# Editing a nanobody against a lipoprotein

The target is a lipoprotein, or possibly one domain of it. Its binding site combines helices and strands, with many hydrophobic side chains and some polar and charged ones.

Target sequence: MTQHLMTPVKVNAITAMAMAFALTCQAQTPEKSPEPSVDRMPVKDARVLMVMALQAPDGQAHGTLTGESADAISQRFKANTPISIDVTTDKRYRQPGCSRLKVTFWQDGVWLPGAQAPRKQSIEFGINYCLDGMPPKSLQ

Starting nanobody: QLQLVESGGGLVQAGGSMRLSCAASGTIGFYVVGWHRQAPGKQRELVAKILFDLTDYDDSVKGRFTISRDNTKNTVYLQMNSLKVEDTAVYYCAAAYGGSSDKEYWGQGTQVTVSS

Structure prediction before any mutation:
């Protein structure tokens, strides 16, 4: 299972919920490697990473969710790994400082209810975001 | 496995306020929780969604509605202010998470009627 979700979709509205979840596996070349070490900033608030991604030349920011909620989630799922956050940019809008961002939260080693083995859990959240914290005035 | 129960709907005059609640039977940390609405004769539409501290809103409610969550009660709220007749709909809470066996859970809905 090496992929992202295909997009499954985007969607939002109608099946935002359905789809926030209808997904596929990462493939398929093993030595994919230990991922290169990505500097991950500990944050209690993913919006810090979203602002960083808006300003980054590659449109990305990476971090780890910290705080009591993160700890409680890891404990509930018996995971001793961090909850990672990856922000990537799907589209930069013409309005400066505004983009369509994809925020992915993921964690390895999770025991979901009823699971027979640990697995990765991952969820994406798409959002239009600007440096001033307000939505863009135009999606052009 | 996750059960969602909406409450707080009813009749309200235009310009008024109302808060909907969505109580979940378990933790909602890795779930995108959303409020959707369906007006008579229209397709269901997403109104607001929340994941951890991130929120997003449909343009028609931006600035009037606020989604929030209380993790100690496993409850998500929709505060609706400056209500308009066009907000009349059945409001549904839904929660979903990713992974290879994606799951989506829906409440039964609560009616909101905004009278002029």
């Amino acid at each position: 299972m090496t992929q992202h979700l295909m997009t499954p979709v985007k969607v939002n509205a109608i099946t935002a919920m359905a789809m926030a979840f209808a997904l596929t596996c990462q493939a398929q070349t093993p030595e994919k490697s230990p991922e290169p070490s990505v500097d991950r900033m500990p944050v209690k608030d993913a919006r810090v990473l979203m602002v960083m991604a808006l300003q980054a030349p590659d449109g990305q920011a990476h971090g780890t969710l910290t705080g009591e909620s993160a700890d409680a989630i890891s404990q509930r799922f018996k995971a001793n790994t961090p909850i990672s956050i990856d922000v990537t940019t799907d589209k930069r809008y013409r309005q400066p400082g505004c983009s369509r961002l994809k925020v992915t939260f993921w964690q390895d080693g999770v025991w979901l209810p009823g699971a027979q083995a640990p697995r990765k859990q991952s969820i994406e959240f798409g959002i239009n975001y600007c440096l001033d914290g307000m939505p863009p005035k135009s999606l052009q | 496995q996750l059960q969602l129960v909406e409450s707080g709907g009813g009749l309200v005059q235009a310009g008024g306020s109302m808060r909907l609640s969505c109580a979940a039977s378990g933790t909602i940390g890795f779930y995108v929780v959303g409020w959707h609405r369906q007006a008579p004769g229209k397709q269901r539409e997403l109104v607001a969604k929340i994941l951890f501290d991130l929120t997003d809103y449909d343009d028609s409610v931006k600035g009037r509605f606020t989604i929030s969550r209380d993790n100690t009660k496993n409850t998500v709220y929709l505060q609706m202010n400056s209500l308009k007749v066009e907000d009349t709909a059945v409001y549904y809470c839904a929660a979903a998470y990713g992974g290879s066996s994606d799951k989506e859970y829906w409440g039964q809905g609560t009616q909101v009627t905004v009278s002029s």

Nothing here is measured: all structures and effects on binding are computed. Numbering is sequential along each chain, not by an antibody scheme. Each mutant is made from the best design so far, called the parent.

## The binder's loops and the target's strands

The first mutant changes V to L at position 32 and Y to S at position 97. V32, in CDR1, rests against the target's F21, I123 and F125; Y97, in CDR3, grazes its L112. The binder is predicted to outperform the parent, and both edits carry forward. In a shifted pose, L32 contacts target F125, S97 brushes target I123, and binder F30 gains target Q107. Either edit could be responsible.

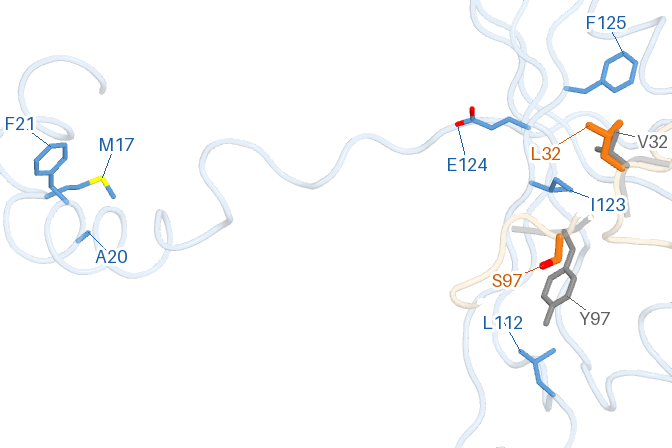
V to L at 32 and Y to S at 97 near target F21, I123 and F125, with old side chains gray, new ones orange and the target blue. Throughout, dashed lines are the polar contacts of just the one model drawn; the text counts only contacts that most of the models share.

Next come F to L at position 30, Y to S at 31 and I to L at 50. F30 nestles among the target's I73, I83, F105, W106, Q107 and Q121, while Y31 and I50 skim its I123 and F125, respectively. We'd expect binding to be far weaker than the parent's. All three new residues touch only lightly, so losing the ring is the likeliest cause.

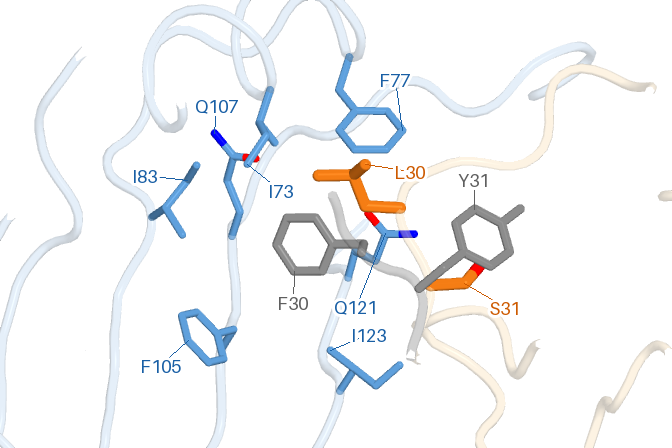
F to L at 30 and Y to S at 31 near target I73, F105 and I123.

In CDR2, L to W at position 54 replaces a leucine surrounded by the target's A46, M50, V103, F105 and F125. The edit produces much weaker predicted binding. No reliable pose emerges; tryptophan is probably too large for this pocket.

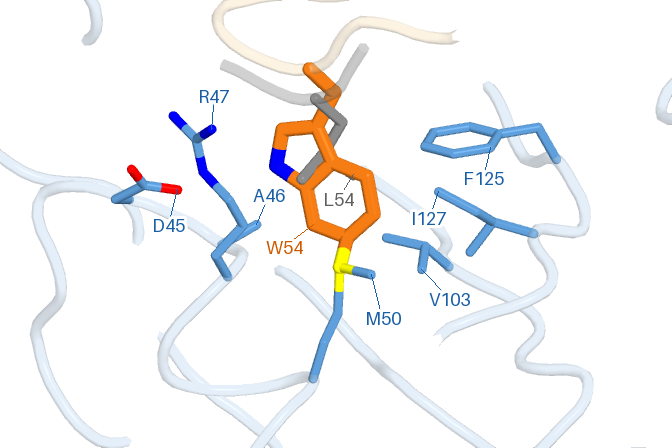
L to W at 54 near target A46, M50 and V103.

F to I at position 30 alone replaces the ring between the target's I73, F105 and Q121. This binder is predicted to underperform the parent. I30 holds only target I73 and F77. Backbone hydrogen bonds appear in CDR3, but apparently cannot make up for the ring's reach from helix to strands.

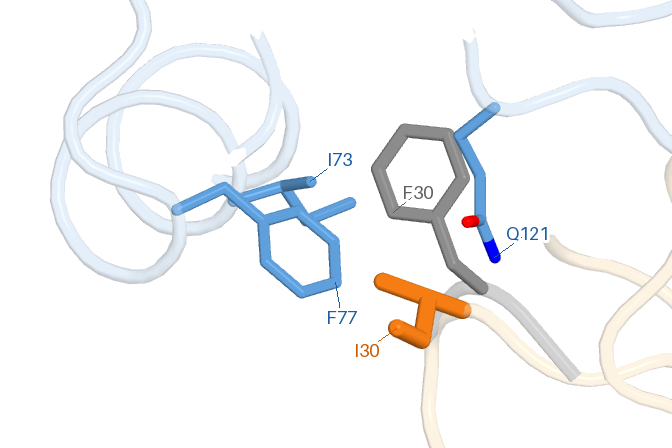
F to I at 30 near target I73, F77 and Q121, with the parent overlaid on the new pose.

Another mutant pairs L to I at position 32 with L to S at 54. Both leucines touch the target's F125, and L54 also fills the pocket by its M50. Expected binding is far weaker, and the binder cannot be placed with confidence. Small, polar serine plausibly leaves the pocket empty, though the edits are not separated.

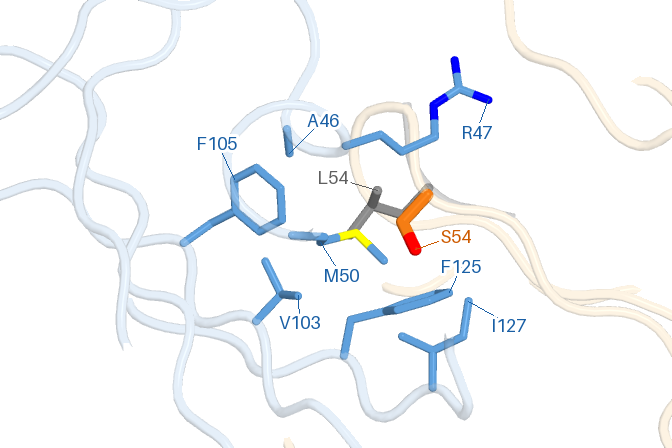
L to S at 54 near target M50, V103 and F125, overlaid on the parent's pose.

G to I at position 26, F to N at 52 and D to M at 56 arrive together. G26 has no lasting contact, F52 meets the target's L65, I73 and F105, and D56 lies against its F125 and I127. The result is much weaker modelled binding, with no dependable pose. Removing the hydrophobic ring at 52 is one plausible cause.

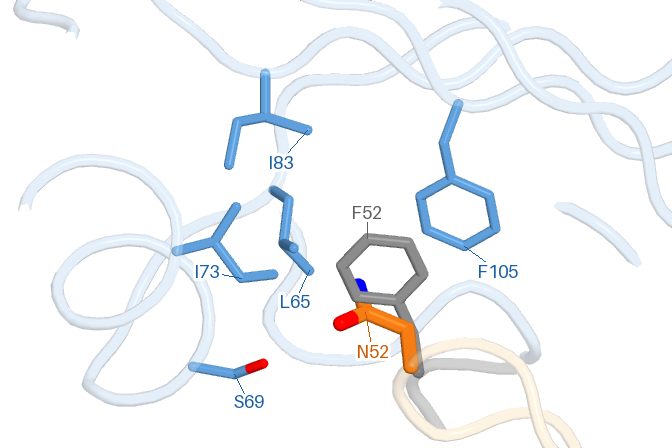
F to N at 52 near target L65, I73 and F105.

In CDR3, G to I at position 98 adds a side chain where glycine skims the target's S122 and I123. The binder falls far behind the parent in the prediction. I98 does settle against target I123, so the contacts don't explain the loss. The loop may need glycine's flexibility.

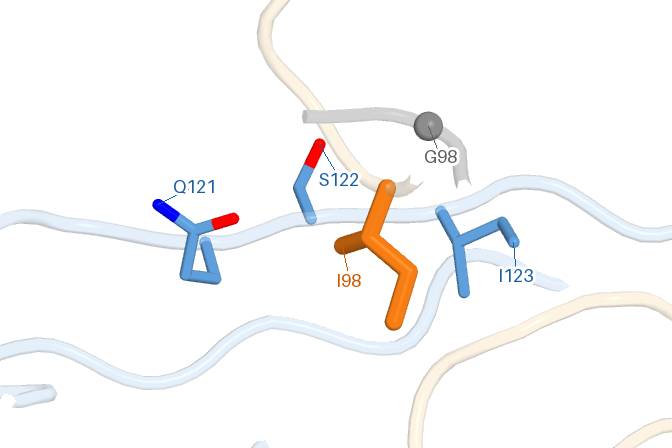
G to I at 98 near target Q121, S122 and I123.

## The helices and the CDR2 surface

The next edits are G to W at position 29, F to S at 30 and A to I at 96. G29 grazes the target's I73, F30 bridges helix and strands, and A96 grazes target I123. We'd expect far weaker binding. W29 gains target A72 and I73, but S30 merely brushes target R76, I96 has no stable partner, and binder K49 loses its hydrogen bond. The missing ring at 30 is again a suspect.

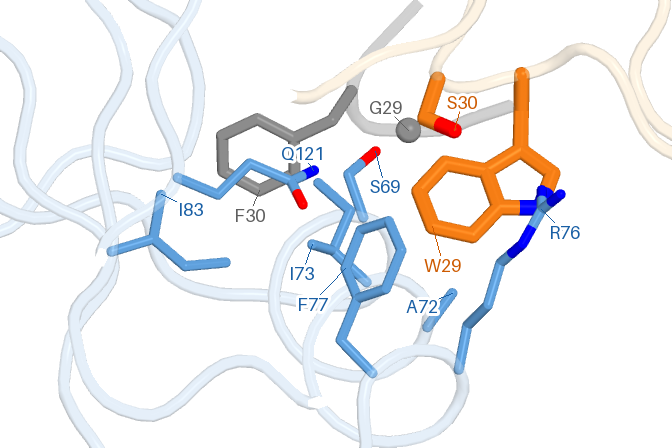
G to W at 29 and F to S at 30 near target A72, I73 and R76.

D to F at position 53 removes a negative charge close to the target's D45, also negative. This gives weaker predicted binding. F53 leans on target S69, the pose moves, and binder F52 loses target L65. The bulky ring may cost more than relieving the repulsion gains.

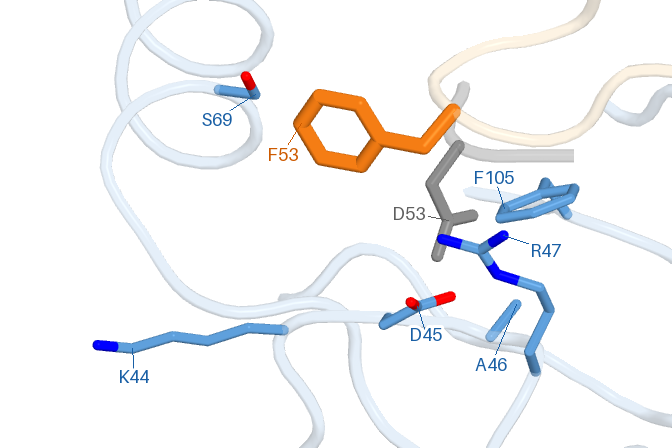
D to F at 53 near target D45 and S69.

F to G at position 52 deletes the ring touching the target's L65, I73 and F105. The binder is computed to do far worse than the parent, and its pose is uncertain. This single edit suggests that the ring is an anchor, although glycine may also loosen the loop.

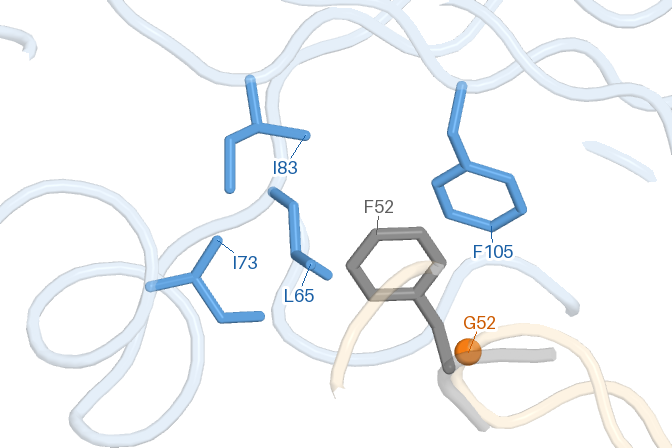
F to G at 52 near target L65, I73 and F105, overlaid on the parent's pose.

Y to F at position 31 comes with K to E at 49. Y31 brushes the target's I123; K49 lies along target F125 and hydrogen-bonds to the backbone of target G126, near the target's positive R100. Binding is expected to be much weaker. E49 instead engages target M6, F31 makes no steady contact, and binder D56 loses target I127. Lysine's packing and hydrogen bond may outweigh its unfavorable charge.

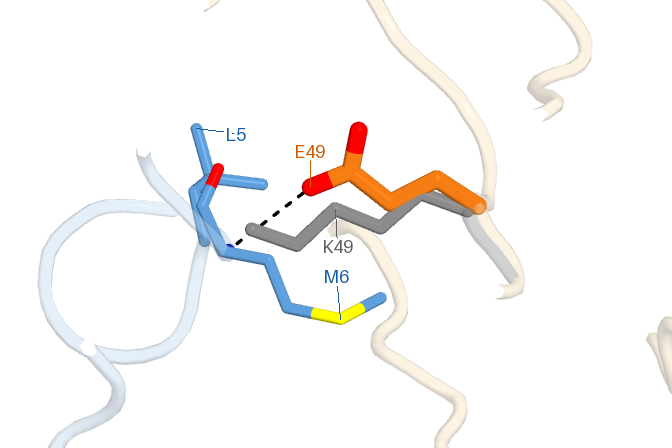
K to E at 49 near target L5 and M6, with the parent overlaid on the new pose.

D to S at position 53 revisits the aspartate beside the target's D45. The edit produces tighter predicted binding, and this mutant becomes the parent. S53 hydrogen-bonds to target D45, and binder G98 gains a backbone hydrogen bond with target S122. A small, neutral hydroxyl probably turns repulsion into attraction without phenylalanine's bulk.

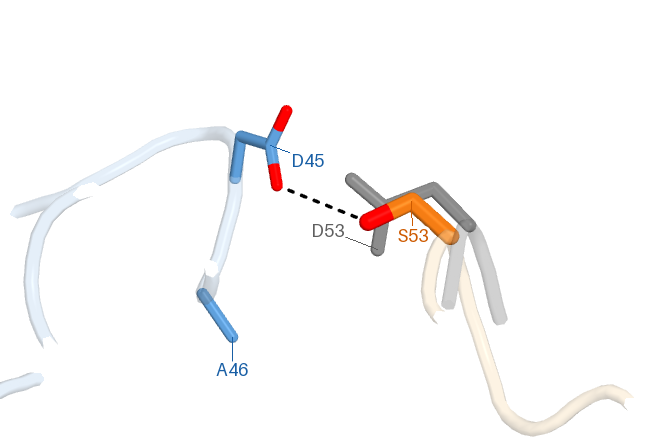
D to S at 53 near target D45 and A46, with the previous parent overlaid on the new pose.

## Around CDR1 and CDR3

L to Y at position 32 is paired with A to I at 94. L32 now contacts the target's I123 and F125, while A94 has no steady partner. The binder is predicted to underperform the parent. Y32 keeps both contacts and I94 adds none, but binder F30 loses target I83 and binder G98 loses its hydrogen bond. Extra bulk at either position may disturb nearby loops.

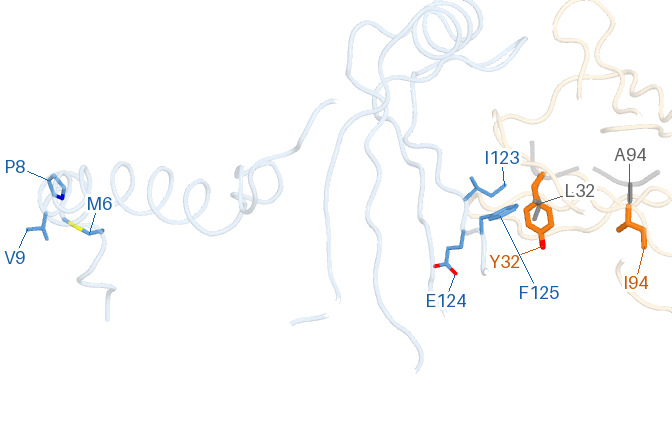
L to Y at 32 and A to I at 94 with target I123, E124 and F125.

G to S at position 98 and S to R at 100 both alter CDR3. G98 bonds to the backbone of the target's S122, and S100 grazes its L112 and R119. We'd expect weaker binding than the parent's. S98 loses the bond and R100 finds no stable contact, which again fits a preference for glycine at 98 without isolating it.

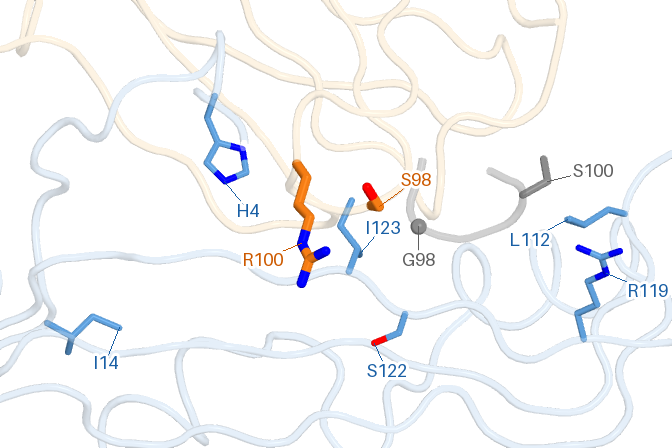
G to S at 98 and S to R at 100 near target L112, R119 and S122.

Next are G to I at position 29, A to S at 96 and K to Y at 103. G29 lightly touches the target's I73, A96 skims its I123, and K103 has no lasting contact. Together the edits give tighter modelled binding, and all three carry forward. I29 lies against target A72, I73 and F77, while the other two gain no contacts. As the pose shifts, binder F30 trades target I83, W106 and Q107 for F77, and binder G98 bonds to the backbone of target E124. Hydrophobic packing at 29 is the likeliest reason, though it is not tested alone.

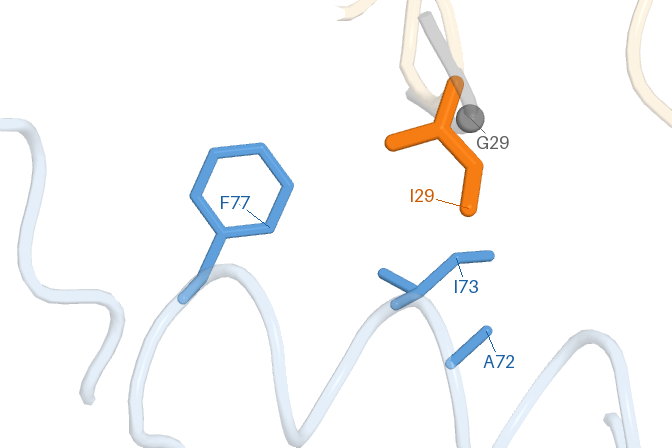
G to I at 29 near target A72, I73 and F77.

K to Q at position 49, F to Y at 52 and G to Y at 99 follow. K49 engages the target's F125 and G126, F52 its I73 and F105, and G99 brushes its I123 and E124. The binder is predicted to fall far short of the parent. Y99 makes broad contact, including a hydrogen bond to target Q107, and binder D56 gains a salt bridge with target R100. However, Q49 lacks lysine's hydrogen bond, Y52 loses target I73, and binder I29 and F30 both shed contacts. The gains seem not to repay the disruption of existing anchors.

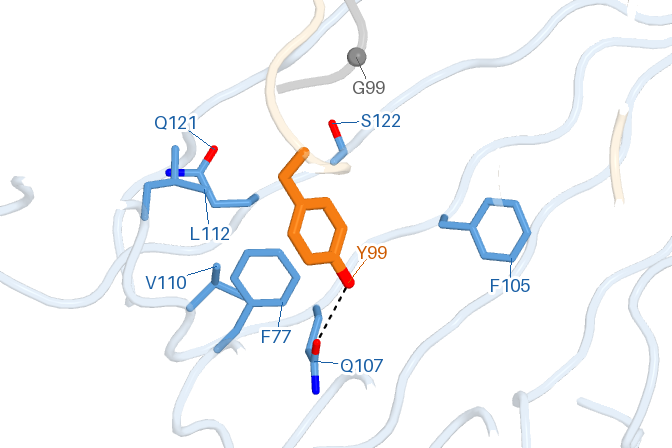
G to Y at 99 near target F77, F105 and Q107, with the parent overlaid on the new pose.

## The whole interface

The best design carries I29, L32, S53, S96, S97 and Y103, and is predicted to bind far better than the start, with a confidently modelled interface.

Final sequence: QLQLVESGGGLVQAGGSMRLSCAASGTIIFYLVGWHRQAPGKQRELVAKILFSLTDYDDSVKGRFTISRDNTKNTVYLQMNSLKVEDTAVYYCAASSGGSSDYEYWGQGTQVTVSS

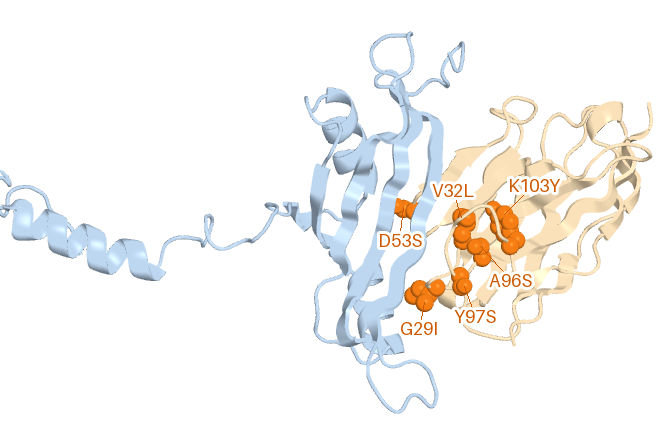
The final complex, with the target pale blue, the binder pale orange and the changed side chains as orange spheres.

The predictions favor a hydrophobic core on the binder: phenylalanines at 30 and 52 against the target's I73 and F105, and leucines at 32, 51 and 54 around its F125. Leucine at 54 appears well sized for the pocket by target M50, and isoleucine at 29 probably extends the core along the helix.

Around that core, they favor a small hydrogen-bonding residue at 53 facing target D45, lysine at 49 reaching the backbone of target G126, and glycine at 98 beside the strand. They disfavor stripping the rings from 30 or 52, adding bulk at 53, 54 or 98, and gaining new contacts at the expense of these anchors.